The binder covers a patch of an Actinomycetes alcohol dehydrogenase where two exposed strand edges lie beside a short, largely hydrophobic helix.

Target sequence: MWALRQPGPGRFERVEVPAPTAGDLRDGEVLLRLKAGAICGSDVPKFLGHLDPDNPYTGHVGVPLHEIVAEVVASRADALPPGCRVVGIARTSHGLAEYLINPASLLHRLDGGLDDVRSTIVQPVATALSTLNRMPDVRGARVAVLGLGPLGLLFTHALKSRGADRVIGVDRVDRSDVAATFGVDELVTTNTRQWADTDWDDDKRPSVCVEAIGHRQEIVADAITALAPHGHLFVFGLPEDHYVLPMRPFFRKHLTLQAGTTVDWRRYLAEAEAYVHEHPELSASYITHVFPMSRAQEAYETYAQPAAGRLKVALTAEF

Starting minibinder, 65 residues: MIEVFNIPPTFKLKFNYATRKLQVLDEDDKVLGEDPVEDDKKIYAVIRLYDKDGKLVQQIEEVKR

This is the structural model for those sequences.
Amino acid sequence: MWALRQPGPGRFERVEVPAPTAGDLRDGEVLLRLKAGAICGSDVPKFLGHLDPDNPYTGHVGVPLHEIVAEVVASRADALPPGCRVVGIARTSHGLAEYLINPASLLHRLDGGLDDVRSTIVQPVATALSTLNRMPDVRGARVAVLGLGPLGLLFTHALKSRGADRVIGVDRVDRSDVAATFGVDELVTTNTRQWADTDWDDDKRPSVCVEAIGHRQEIVADAITALAPHGHLFVFGLPEDHYVLPMRPFFRKHLTLQAGTTVDWRRYLAEAEAYVHEHPELSASYITHVFPMSRAQEAYETYAQPAAGRLKVALTAEF
Amino acid sequence: MIEVFNIPPTFKLKFNYATRKLQVLDEDDKVLGEDPVEDDKKIYAVIRLYDKDGKLVQQIEEVKR
């Protein structure tokens, strides 16, 4: 089977390896034929050769791609019979391959109505809905999203859909071309420190903040600075192992900091497919670049560079 | 200092104002670990979270100057 491997940082090579077979399946696993994938912000450090202690598979065959759409070709999971299309997570980010073995628990059977490329958006939407399900009620609230990359814009869209009165979006990249489509009421094109250092009227402070940048603990501190008293901060961005936070403002404002990962993936992937069908602007606007697998190098280089007019970058399973 | 072993996949960090304790909570607001804070000017907050295998998965501490 074809697959991609990194011979070094920022470089892919095509390799030919033995394909996995139905005989390799464990209970609850499926054999998948890749149809499409999409690049996530968490794949970029791995592409650049950064070690991730939470994913020790960097440099392994098929890494890094975890947002996948595939066809089930063999199954040891009753819910996912052969011939069905699925969306979900490649457990070890091993999606840059013609075939892969994956737990069925990380996959949802697609109902149809979207092509393979458009169906890749269901996974990041599931992530956004999972996060919002654990947050306080945002109806009538002022909410802020820090980071308006592909996932940050799904947070703004979903927060607005849940009845937030004012959705503030903060990013250094100019997102004015898509802000209204993704439910941003107030676009702030600056860094989070400058935004947080606003001379706040207390009634203009957000009561809920979502951190969607990652890798920078100062972003979390900026959110703490900007939040209203009794505010809620959801730290979503890819964490560092060690955070040093301004605990005095946290204490004095009576804040809640929440973090966590999505569990119950089948539920949230199912809810996400329904959400995408209800909101056709997402499938129309969210994927801005599509590359064949033969151009994966260019696709990852495009995604690694934040830019106006670039949101989600998808890959088709073709050379 | 707060140490939580077998931390669940989701958790909250919150100050309980009624008891004046810094708390690590699960998603159902069950206290997983806590430490008293008697004065907001003297917060010493080192929080260490360990998975089911005893691996440190998160550390949070006060900014010191």

Binder residues 9 to 13 pair with the target backbone from L257 to T261, and binder residues 59 to 63 with the stretch from D241 to L245. The target's helix offers M247, F250 and F251. Every structure and outcome here is computed, and none is measured.

Q: The first candidate carries T10E/Q58L. Binder T10 rests on target R134 and G260, and Q58 grazes target residues E240 to Y243. Does the pair push predicted affinity up or down?

A: Down, so the starting design remains the current lead. The candidate has no reliable placement on the target, leaving no contacts to explain the loss.

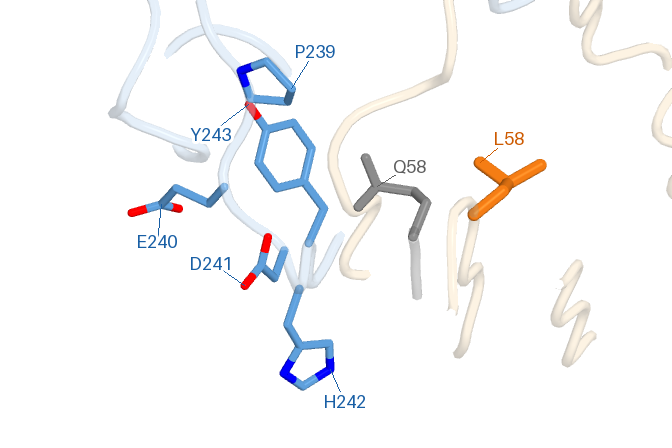
Q58L overlaid on the earlier pose near target P239 to Y243, with the old side chain gray, the new one orange and target residues blue. Dashes in these pictures mark polar contacts in a single prediction; the text follows the consensus of the predictions, so the two can differ.

Q: Binder D40, in a loop, brushes target R248 and R252, while Q58 skims the target around D241. Does D40F/Q58E gain or lose affinity against the current lead?

A: It loses predicted affinity, and its position is uncertain. Target E240 and D241 may repel a glutamate at 58, though losing an acid near two arginines could also matter.

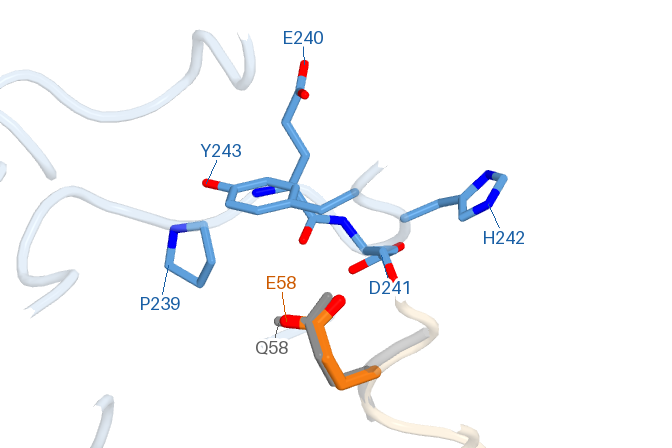
Q58E overlaid on the earlier pose beside target E240, D241 and H242.

Q: T10D/D40K/Q58E revisits the binder positions near target R134, R248 and D241, respectively. Does it make a better or a worse binder?

A: A worse one, by prediction, with no dependable pose. Lysine near arginines and glutamate near acids could both be unfavorable, but neither is tested alone.

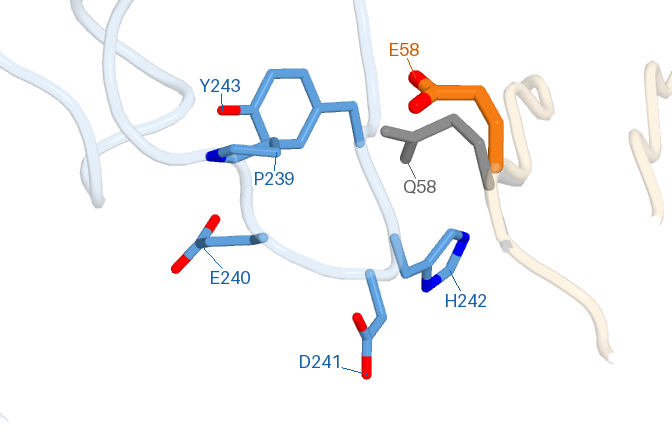
Q58E superimposed on the earlier pose, with target P239 to Y243.

Q: The backbone of binder K41 hydrogen-bonds to target R248, and K55 grazes target P53 and D54. Binder E61 pairs with the target strand, hydrogen-bonds to its H242 and touches its V244. What does K41M/K55L/E61Q do to affinity?

A: It reduces predicted affinity, and no clear binding mode emerges. Glutamine keeps glutamate's shape without its charge, so the acid beside target H242 may matter.

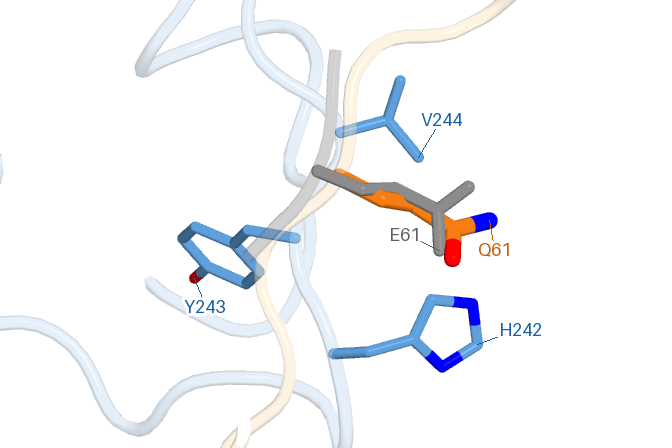
E61Q beside target H242, Y243 and V244.

Q: Binder A45 has no steady target contact, whereas E61 bonds to target H242. Might A45L/E61R be expected to bind more poorly?

A: Yes, poorer binding is expected, and the pose is unreliable. Reversing the charge at 61 is one plausible cause, and a bulkier residue at 45 could also disturb the binder's fold.

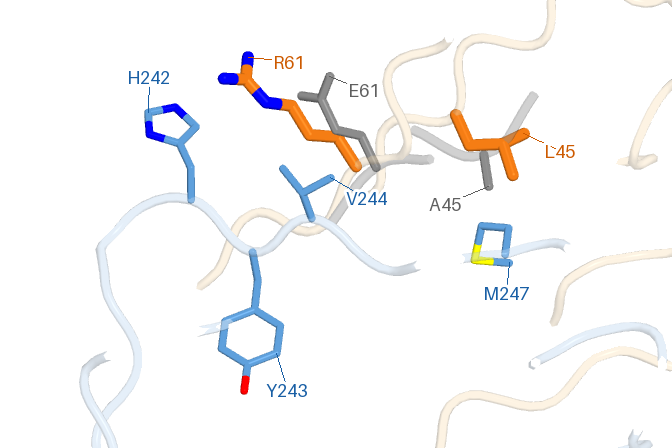
E61R and A45L with target H242, Y243, V244 and M247.

Q: K41P/L56K alters two binder loop residues: K41, whose backbone bonds to target R248, and L56, which has no lasting contact. What is the net effect on binding?

A: A predicted net loss, without a trustworthy pose. Proline restricts the backbone and might reshape the loop, although the methionine candidate also fared worse, so losing lysine could matter too.

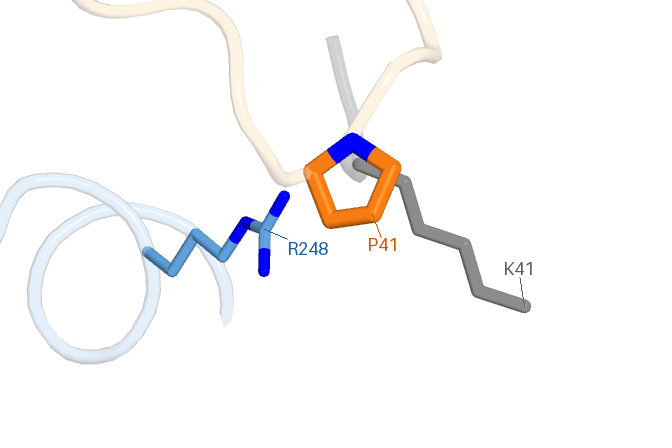
K41P overlaid on the earlier pose beside target R248.

Q: Binder K12 lies against target Q258, and Y17 against target H254. Would you expect K12H/Y17T to move affinity up or down?

A: Down, in the prediction, with the binder's placement unresolved. Both new side chains are shorter and may fail to reach their partners.

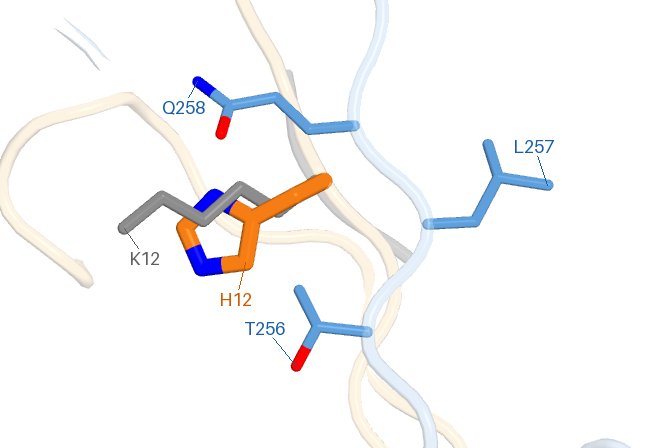
K12H overlaid on the earlier pose near target T256, L257 and Q258.

Q: Binder Y17 touches target H254, and Q58 skims the strand edge. Binder Q59 pairs with the backbone of target D241 and Y243 and hydrogen-bonds to H242. Does Y17F/Q58E/Q59E gain or lose affinity?

A: It loses computed affinity and finds no convincing pose. Two added acids near target E240 and D241 may be repelled, and the missing tyrosine hydroxyl may contribute.

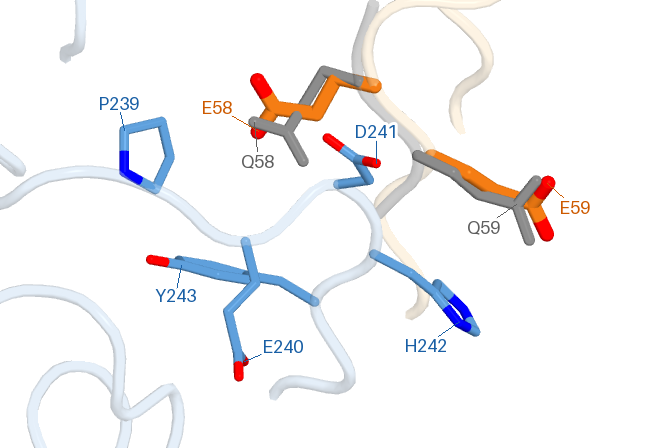
Q59E and Q58E overlaid on the earlier pose along target P239 to Y243.

Q: D40E/Q59N lengthens the binder's acid near target R248 and R252 and shortens the amide that bonds to target H242. Is this a better or a worse binder?

A: A worse binder is predicted, with no secure placement. Both substitutions preserve chemistry, which suggests that side-chain length or backbone preference matters at one site or both.

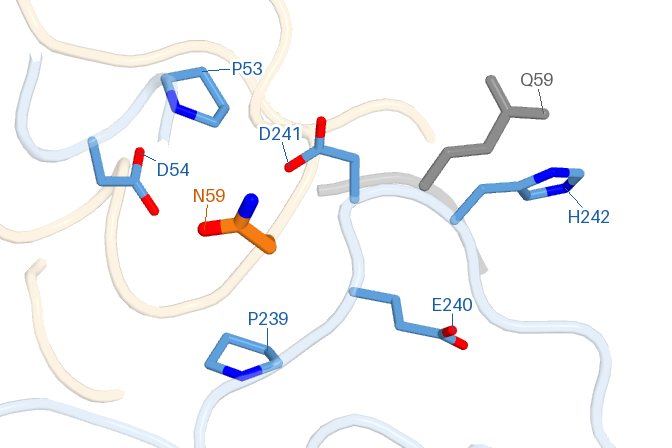
Q59N overlaid on the earlier pose near target P53, D54 and P239 to H242.

Q: Binder K14 lightly touches target F250, L255 and T256, and K55 brushes target P53 and D54. What does K14R/K55E do to affinity?

A: It lowers modelled affinity and leaves the pose in doubt. Such faint original contacts do not explain the result.

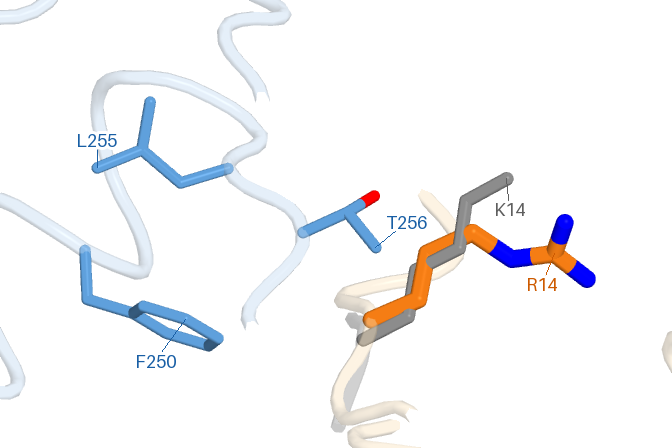
K14R beside target F250, L255 and T256.

Q: Binder Y44 makes no steady target contact, while Q59 pairs with the target strand and bonds to its H242. Might Y44R/Q59K be expected to bind more poorly?

A: No, it is predicted to bind better and becomes the current lead. R44 makes no steady contact either, and K59 keeps the pairing and still touches target H242, though without the hydrogen bond. Elsewhere, binder Y17 now leans on target F251 and bonds to the backbone of F251 and R252. Positive charge may suit the nearby target acids, but neither substitution can be credited alone.

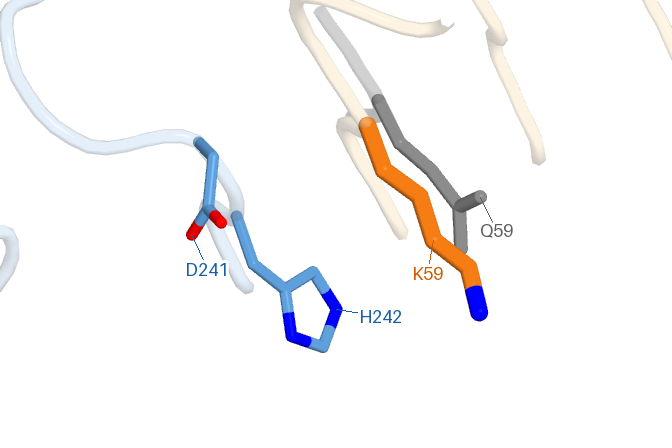
Q59K beside target D241 and H242.

Q: Binder F11 sits against target L238 and A259 and pairs with the latter's backbone, and E61 still bonds to target H242. What is the net effect of F11V/E61A on the current lead?

A: A large net loss in predicted binding, with no credible pose. Trimming both side chains probably sacrifices hydrophobic packing at one strand edge and a polar contact at the other.

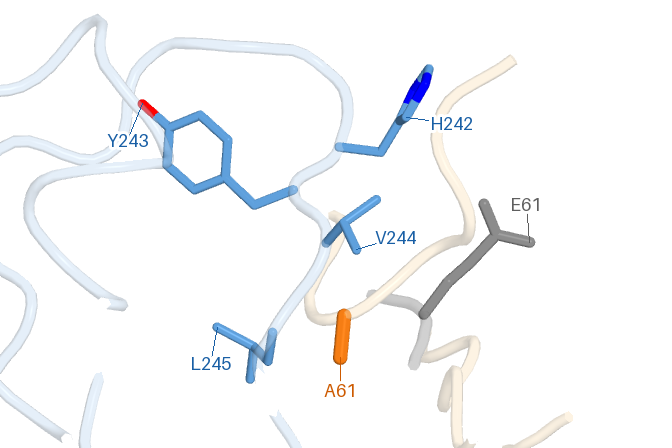
E61A beside target H242 to L245.

Q: Binder E61 engages target H242, while E62 touches target M247 and hydrogen-bonds to its backbone. Does E61D/E62M push affinity up or down?

A: Up, by a large predicted margin, making this the current lead. D61 keeps the bond to target H242 and the strand pairing, and M62 nestles against target L245, M247 and F250. Binder V63 and R65 gain backbone bonds to target M247 and R248, although binder L13, L22 and I43 each lose a packing contact. Methionine plausibly suits this greasy patch better than a charged glutamate, but the shorter acid may help too.

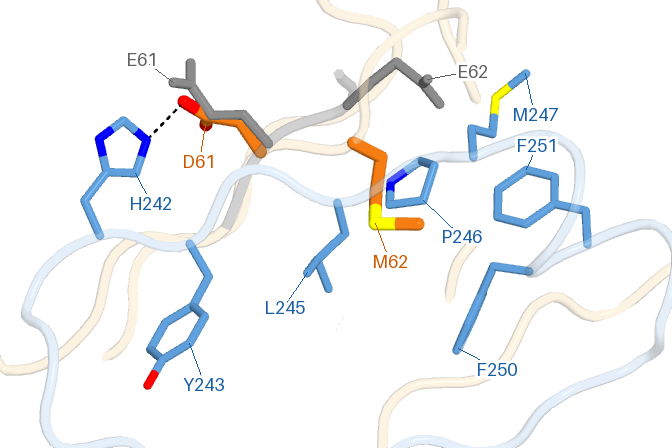
E61D and E62M with target H242, L245, M247 and F250.

Q: Binder T10 now bonds to target R134 and touches Q258, L13 rests on target F250, and K59 on target H242. Does T10S/L13I/K59Q gain or lose affinity against the current lead?

A: It gains predicted affinity, and all three substitutions carry forward. S10 bonds to target Q258 instead of R134, I13 packs against both target F250 and L257, and Q59 keeps the lysine's contacts. Binder V37 also reaches target M247, while the F11 contact with target L238 and the R65 bond to target R248 disappear. Isoleucine's preference for strands may help. The return to glutamine suggests that positive charge at 59 is not essential.

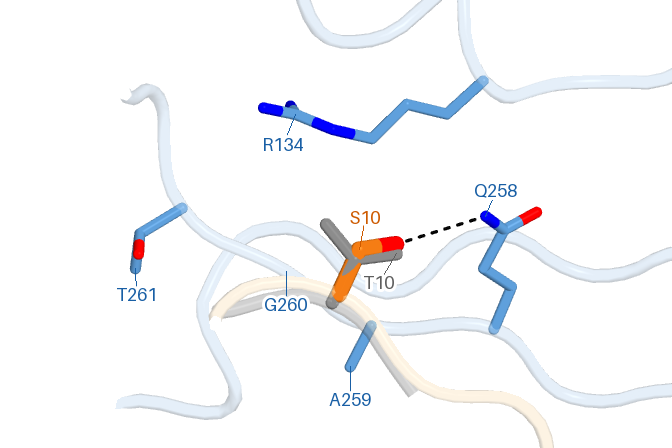
T10S near target R134 and Q258 to T261.

Q: Binder V37 contacts target M247 and F251, and Q59 lies along target H242. Does V37T/Q59W make a better or a worse binder?

A: A worse one, as computed, so the lead stands. W59 keeps the same contacts, but T37 has no steady hold on the target, and binder Y17 loses its bonds to the backbone of target F251 and R252. Swapping a methyl for a hydroxyl probably suits the hydrophobic helix poorly, though tryptophan may share the blame.

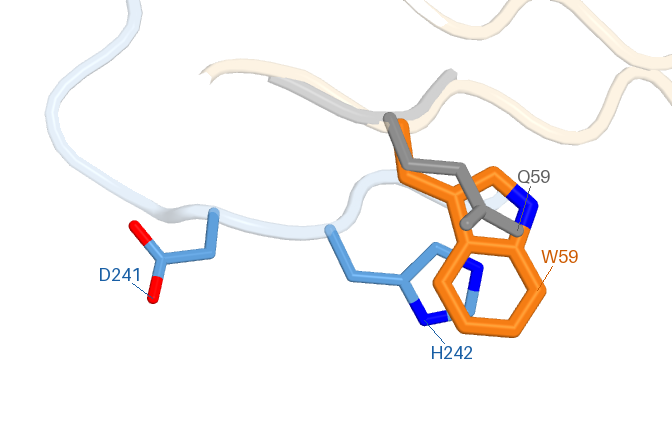
Q59W beside target D241 and H242.

Q: Binder F11 lies on target A259, and both F15 and L22 press against target F251. What does F11H/F15D/L22F do to affinity?

A: It sharply reduces predicted affinity, and the candidate, lacking a reliable pose, is dropped. Aspartate against target F251 is likely costly, while a more polar ring at 11 or extra bulk at 22 could add to the loss.

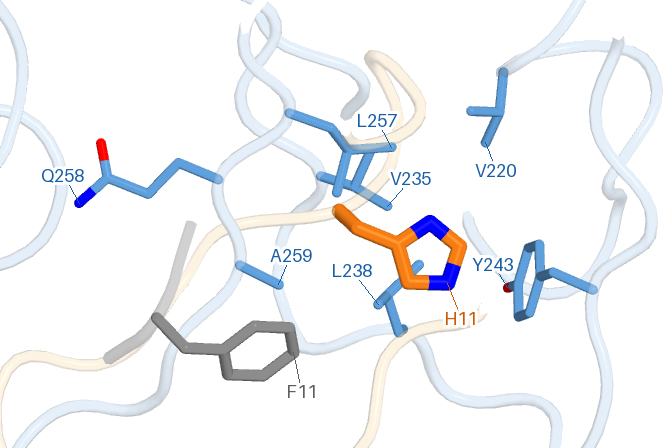
F11H overlaid on the earlier pose among target V220, V235, L238, Y243, L257 and A259.

The best design overall carries T10S/L13I/Y44R/E61D/E62M relative to the start. It is predicted to bind far better, and its modelled interface is confident.

Final sequence: MIEVFNIPPSFKIKFNYATRKLQVLDEDDKVLGEDPVEDDKKIRAVIRLYDKDGKLVQQIDMVKR

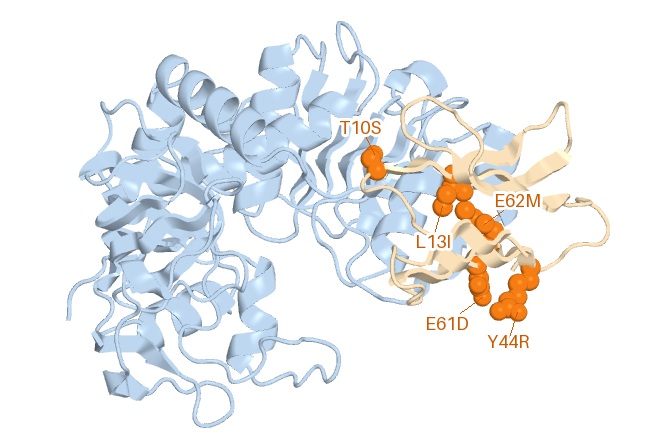
The whole final complex, with the target pale blue, the binder pale orange and side chains that differ from the start as orange spheres.

The predictions favor a binder that pairs with both target strand edges, through the backbone of positions 9, 11 and 13 on one side and 59, 61 and 63 on the other. They also favor a hydrophobic cover for target L245, M247, F250 and F251, supplied here by binder I13, F15, L22, I60, V37 and M62. Phenylalanine at 11 lies on target A259, and tyrosine at 17 offers both a ring and hydrogen bonding at the end of the helix.

Among polar positions, the preferred design has a small hydroxyl side chain at 10 beside target Q258, glutamines at 58 and 59, and aspartate at 61 beside target H242. Every candidate that removes the acid at 61 is predicted to bind worse. The same holds for those that put acids at 10, 58 or 59, replace F11, Y17, D40 or K41, or make 15 or 37 polar. Because the substitutions always come in groups, these are patterns to avoid, and the effect of any single one remains an inference.